The target is an antitoxin of the HicB family, part of a toxin-antitoxin system in Dehalococcidia bacteria. The site considered here spans strands, helices and nearby loops, and mixes acidic, polar and hydrophobic side chains.

Target sequence: MMVTAKNNLEEKIEYYINLPYTMTIKHRPEQGGYYVAGYIELPDLTMTGDTPEEAVRELLNERRDWFKTCLSLGIKIPLPVDTPRYSGEIRVRMPPSLHQTLAQRAASEGVSLNQYMVTGLARAVGLDK

The binder is a 63-residue minibinder with two helices, starting from this sequence: MDEILEIIERRLKKFMNAVKRALQALSGGGSSSKERSQELEDVENQARFLKRLIKAFLEKKAQ

Predicted complex (target, then binder):
Amino acid sequence: MMVTAKNNLEEKIEYYINLPYTMTIKHRPEQGGYYVAGYIELPDLTMTGDTPEEAVRELLNERRDWFKTCLSLGIKIPLPVDTPRYSGEIRVRMPPSLHQTLAQRAASEGVSLNQYMVTGLARAVGLDK
Amino acid sequence: MDEILEIIERRLKKFMNAVKRALQALSGGGSSSKERSQELEDVENQARFLKRLIKAFLEKKAQ
């Protein structure tokens, strides 16, 4: 059976696989040394290996089943620490000449620089008009 | 529910296989200290995940 629900599950699995999780590799020097590969955000997903490369390979092989299991059981999968939360605030660096032009046009329209920029960006992405 | 039990059974089998490997490493006599520690860490990892799966199953059954 071509399982449509499994296709949706597969898409969710791929979403998490492509998130920017922070991989860790820890050396366990005790008892002759081995390596533990995991992700900072996913403490229950770790694999070991005799070399860093083996530990990572085992991690990558295991993570798909790990995500599938979590999604199937409704276990919350943490997002990466660096996953952007959209606060609505960003810092923009621009050429000084552009900054001057934006400030002058905002002033001529009687709005703040921030308001002028927000309106222009909204138009550029199709949210205005 | 049968799908959840099937998933838990699969993960339980993985846990039991990790336990079997750890027991072989501990009782094999020729196994290195590294090999024993590595296999025990794998058991701990599988046990932690299995605990979370069982908790999730019990929460769904309580609904």

Nothing here comes from an experiment: every structure and every effect on binding is a computed prediction. Each variant is made from the template, meaning the best design so far. At first that is the starting design, whose position on the target cannot be modelled reliably.

For the N45L/R48F variant, which makes two positions in the binder's second helix hydrophobic, the predicted affinity declines. Neither the template nor the variant has a dependable placement on the target, so contacts cannot explain the loss. Both mutations are discarded.

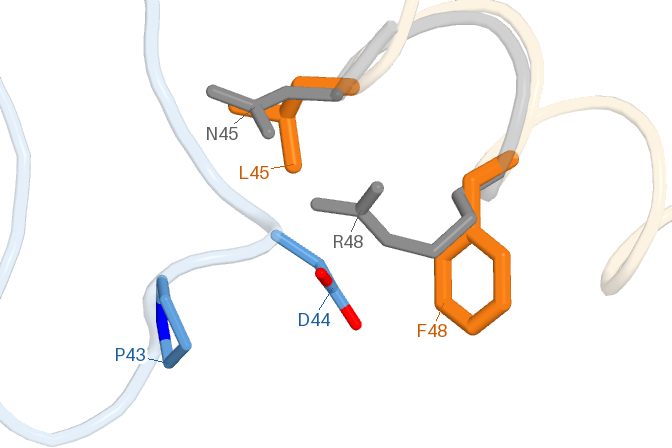
N45L/R48F near target P43 and D44, with the old binder laid onto the new pose, old side chains in gray, new ones in orange and target residues in blue. Only one of the repeated predictions is pictured each time, with dashes for its possible hydrogen bonds; the text follows the consensus of the predictions, so the two can differ.

Predicted binding, given N45H, stays about level. An imidazole ring replaces a small amide on the second helix, but the binder's placement remains uncertain, and the template keeps its asparagine.

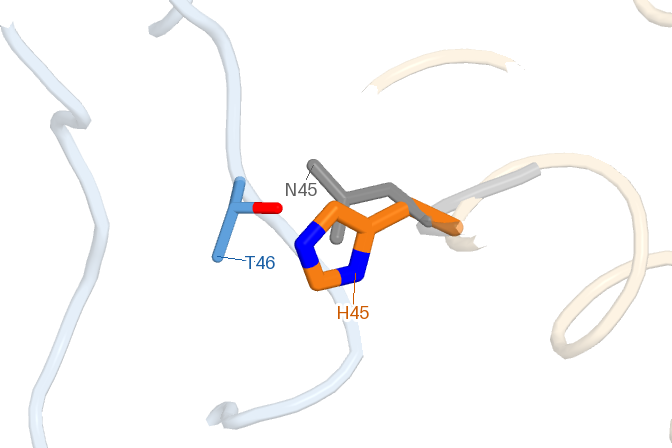
N45H beside target T46.

The computed outcome of N45L alone is essentially no change, again without a trustworthy pose, and it is not kept. This suggests that the earlier loss came from R48F, either by itself or together with the leucine.

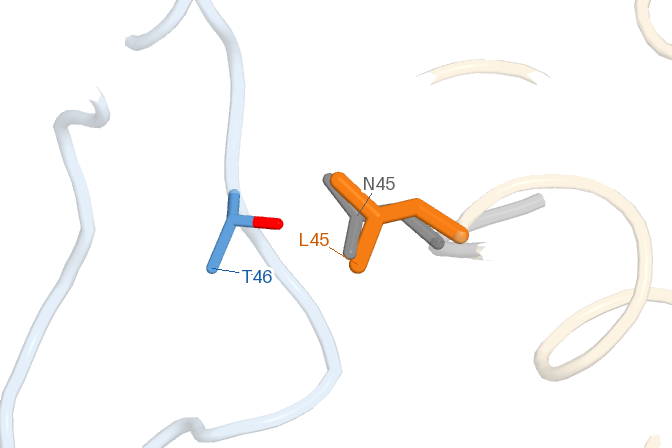
N45L beside target T46.

For the F49M/R52Q variant, the modelled affinity falls. The second helix gives up an aromatic ring and a positive charge at once. With no reliable model of the complex, the loss cannot be traced to either, and the template stands.

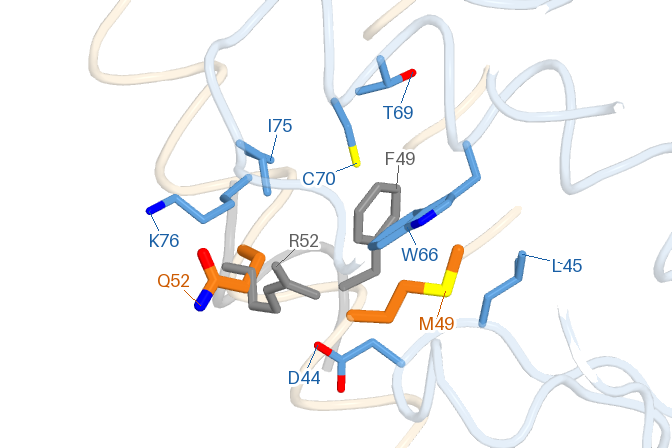
F49M/R52Q among target residues including D44, W66, T69, C70 and I75.

With D42V, expected binding holds roughly steady. The valine, which replaces an acidic side chain on the second helix, only grazes target T48. It is not carried forward.

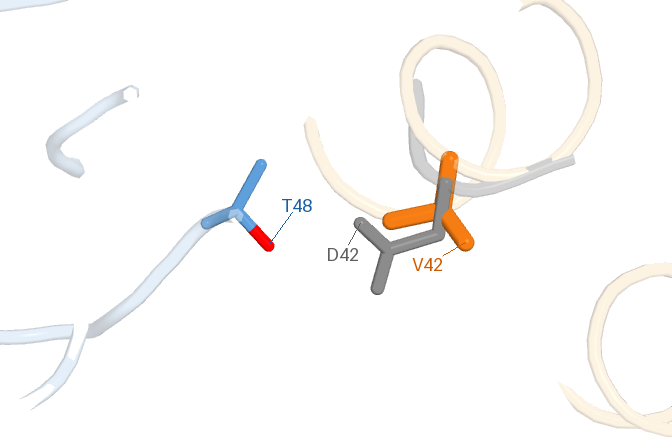
D42V next to target T48.

The predicted outcome of Q38R is an improvement. Where the glutamine design had no settled placement, the arginine on the second helix lies against target Y34, T48 and G49. It hydrogen bonds to both the backbone and the side chain of T48, and forms salt bridges with target D50 and E54. Arginine combines a long stem that can pack across strands with a charged tip that donates hydrogen bonds, which plausibly lets it anchor the helix here. This variant becomes the template.

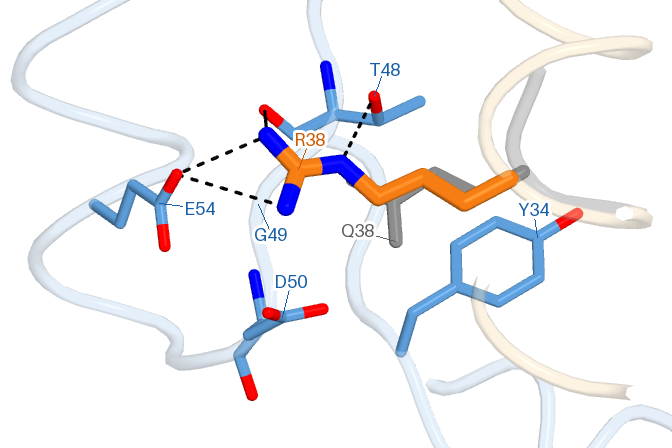
Q38R with target Y34, T48, G49, D50 and E54.

For the K14R/F49L/R52M variant, the computed affinity declines. In the template, K14 on the first helix pairs with target E62 and D65. On the second helix, F49 rests on target W66, T69 and C70, while R52 bridges to target D44 and touches I75. After the mutations, the binder can no longer be placed with confidence. Losing the ring and the charge at 52 may be responsible, but the three changes cannot be separated, and none is kept.

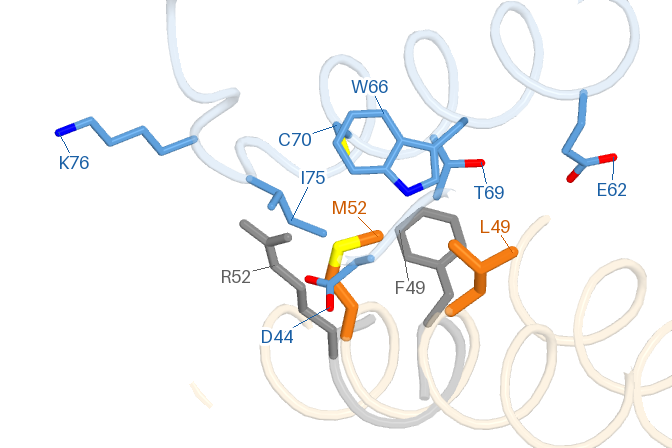
F49L/R52M among target residues including D44, W66, T69, C70 and I75.

Predicted binding, given E35Q, rises. The glutamate, early in the second helix, has no consistent contact with the target, and the glutamine merely brushes target D50. So little contact does not explain the gain, although removing a negative charge near an acidic patch may ease repulsion. E35Q joins the template.

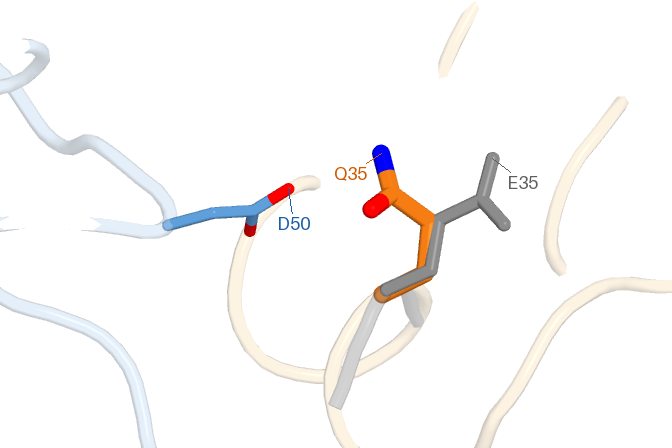
E35Q near target D50.

The modelled outcome of I4D/K34R/R52K is a gain. Position 4, on the first helix, lies against target L73 as either isoleucine or aspartate. On the second helix, R34 keeps the lysine's salt bridge to target D50 and its packing with G33 and Y34, though not with G32 in this model. K52 retains the bridge to target D44 but leaves I75. Elsewhere, binder I7 reaches target L73, binder R10 hydrogen bonds to target T69, and binder R48 loses its bridge to D44. The pattern suggests a small resettling of the interface, for which no single mutation can take credit. All three are carried forward.

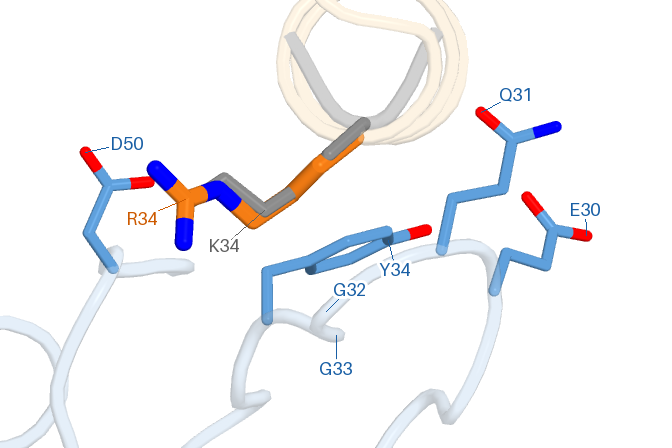
K34R with target E30 through Y34 and D50.

For the R11W variant, the predicted affinity improves. The arginine on the first helix forms salt bridges with target E62 and D65. Tryptophan gives these up, packs against target E62, D65, W66 and T69, and hydrogen bonds to T69, while binder I7 slips off target L73. Even acidic residues have carbon stems that a broad ring can cover, and that packing seems to be worth more here than the ion pairs, perhaps because binder K14 already meets the same charges. W11 enters the template.

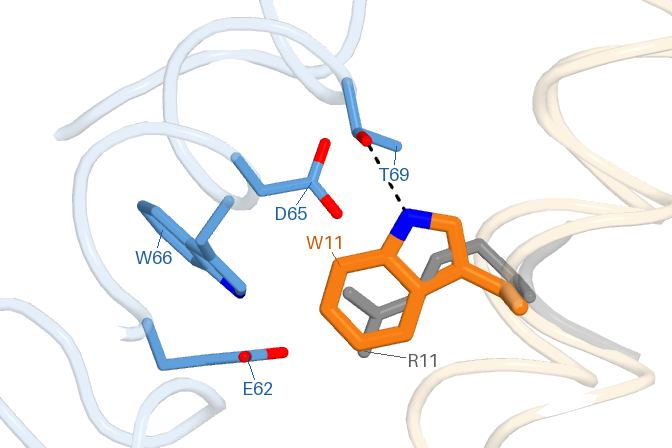
R11W against target E62, D65, W66 and T69.

Expected binding, given D4M/K14Q, drops sharply. Methionine at position 4 contacts target L73, as the aspartate does. Glutamine at 14, however, loses the salt bridges to target E62 and D65 and scarcely reaches E62. Binder W11 also loses its packing with D65, and a new contact between binder K60 and target L73 does not make up the difference. The missing charge at 14 is the likelier cause, although K14Q is not tested alone. The template is unchanged.

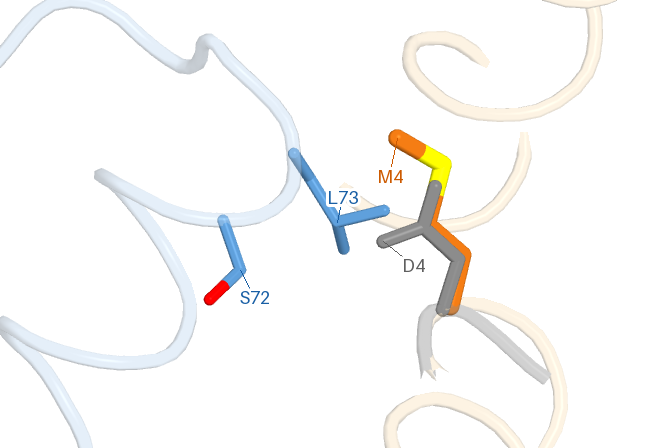
D4M beside target S72 and L73.

The computed outcome of D4Q/K52A is a loss. Q4 stays on target L73 and adds a hydrogen bond to the backbone of target S72. Alanine at 52 cannot form the lysine's salt bridge with target D44 and makes only a glancing contact with I75. The lost ion pair probably outweighs the added hydrogen bond, and neither mutation is retained.

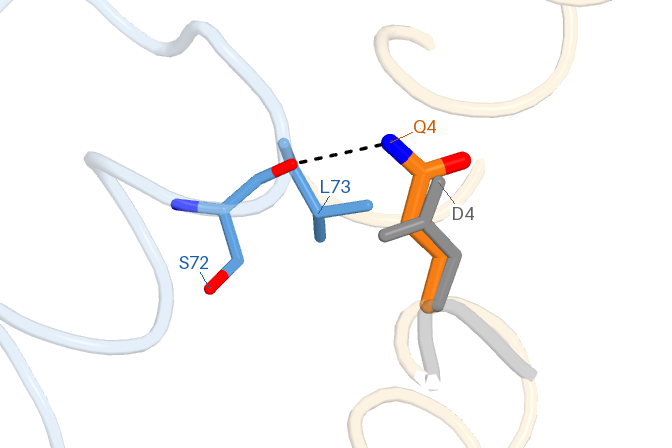
D4Q beside target S72 and L73.

For the F49W/L53V variant, the modelled affinity increases. Tryptophan keeps the phenylalanine's contacts with target D44, W66, T69 and C70, and extends to I75. One turn along the second helix, position 53 moves from target L73 to T69 as it shrinks to valine. The larger ring may fill this mostly hydrophobic patch more completely while its smaller neighbour makes room, but the gain belongs to the pair. Both pass into the template.

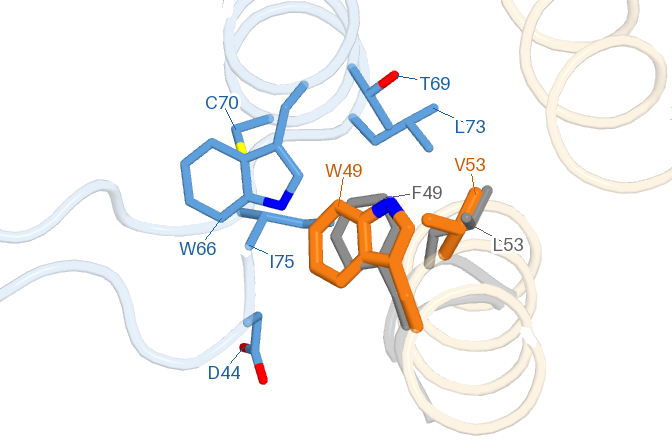
F49W/L53V with target D44, W66, T69, C70, L73 and I75.

Predicted binding, given N45L on this later template, stays about level. The asparagine's hydrogen bond to target T46 gives way to leucine packing against the same residue. Binder S33 and K60 pick up contacts with target Q31 and L73, respectively, while binder R10 loses a salt bridge to target D65. Threonine offers both a hydroxyl and a methyl group, which may be why polar and nonpolar partners fare alike. The template keeps N45.

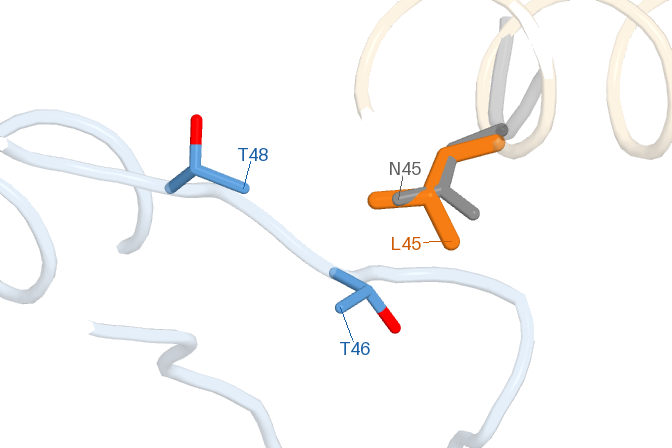
N45L with target T46 and T48.

The expected outcome of R38Y is weaker engagement of the target. Tyrosine still covers target Y34, T48 and G49, and touches D50, but it lacks the arginine's hydrogen bonds to T48 and salt bridges to D50 and E54. Binder D42 also loses its hydrogen bond and packing with T48. Packing alone therefore appears insufficient at position 38, and the arginine stays.

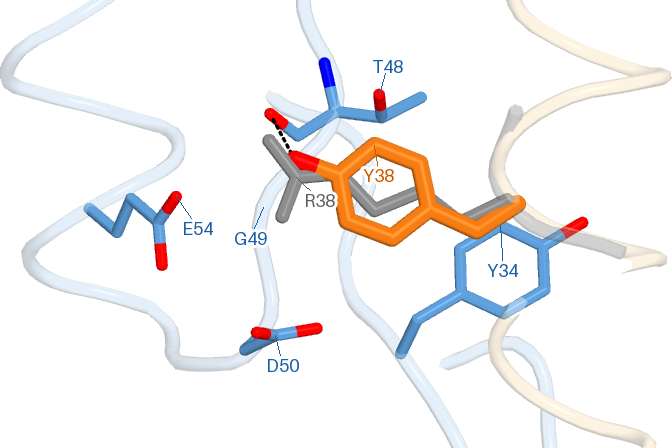
R38Y with target Y34, T48, G49, D50 and E54.

For the W11F variant, the predicted affinity declines. Phenylalanine retains the packing with target T69 but no longer covers E62, D65 or W66, and it has no ring NH to donate a hydrogen bond. Binder S33 gains a contact with target Q31, which does not compensate. The position seems to benefit from tryptophan's size and hydrogen bonding beyond aromatic character alone, so W11 remains.

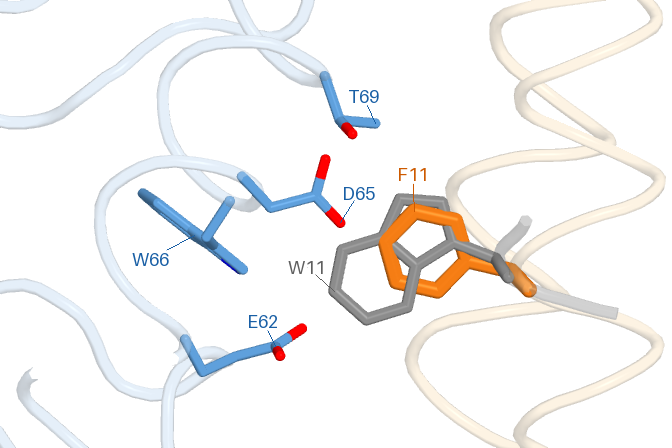
W11F with target E62, D65, W66 and T69.

Modelled binding, given D42E/K52D/A56L, falls steeply. All three sit on the second helix. E42 preserves the contacts with target T48 and adds a hydrogen bond to its backbone, and L56 touches target I75 as the alanine does. D52, by contrast, puts a negative charge next to target D44, where the lysine made a salt bridge. Binder W49 also loses contact with I75, while binder S33 gains one with target Q31. Charge repulsion is the most natural explanation, though crowding by the leucine could contribute. These mutations are dropped.

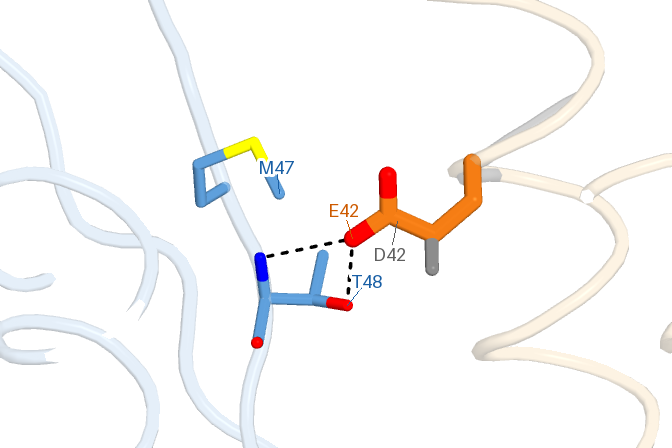
D42E near target M47 and T48.

The best design overall is thus the template produced by F49W/L53V, which carries I4D/R11W/K34R/E35Q/Q38R/F49W/R52K/L53V relative to the start. It is predicted to bind far better than the starting design, and its interface is modelled with confidence.

Final sequence: MDEDLEIIERWLKKFMNAVKRALQALSGGGSSSRQRSRELEDVENQARWLKKVIKAFLEKKAQ

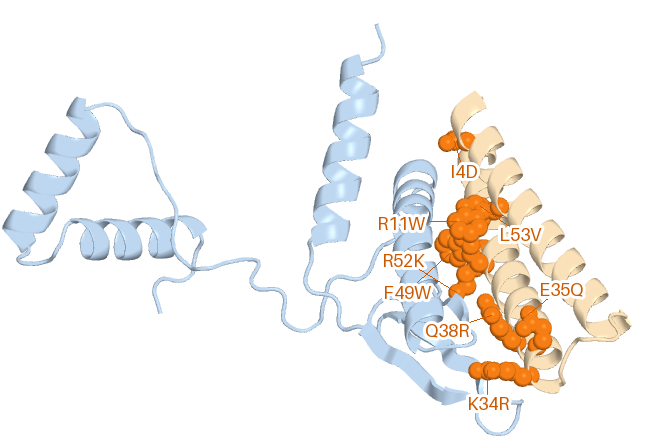
The whole final complex, with the target in pale blue, the binder in pale orange and the side chains that differ from the start as orange spheres.

The predictions favor a binder that sets large aromatic rings against the target's helical surface and positive charges against its acidic residues. Tryptophan at binder position 11 covers target E62, D65, W66 and T69, and does better than either arginine or phenylalanine. Tryptophan at 49, introduced together with valine at 53, occupies the patch around target W66, C70 and I75. On the strand side, arginine at binder position 38 has the clearest support, combining packing, hydrogen bonds to target T48 and salt bridges to D50 and E54.

Around these anchors, the models favor positive side chains at binder position 14, facing target E62 and D65, and at 52, facing target D44, although that evidence comes from combined mutations. Binder R34 supplies another partner for target D50, and neutral glutamine is preferred to glutamate at 35. Binder position 45 tolerates polar and nonpolar residues with little predicted difference. The changes to avoid are shrinking the ring at 11, trading the arginine at 38 for packing alone, removing the positive charge at 14 or 52, and placing an acidic side chain beside target D44.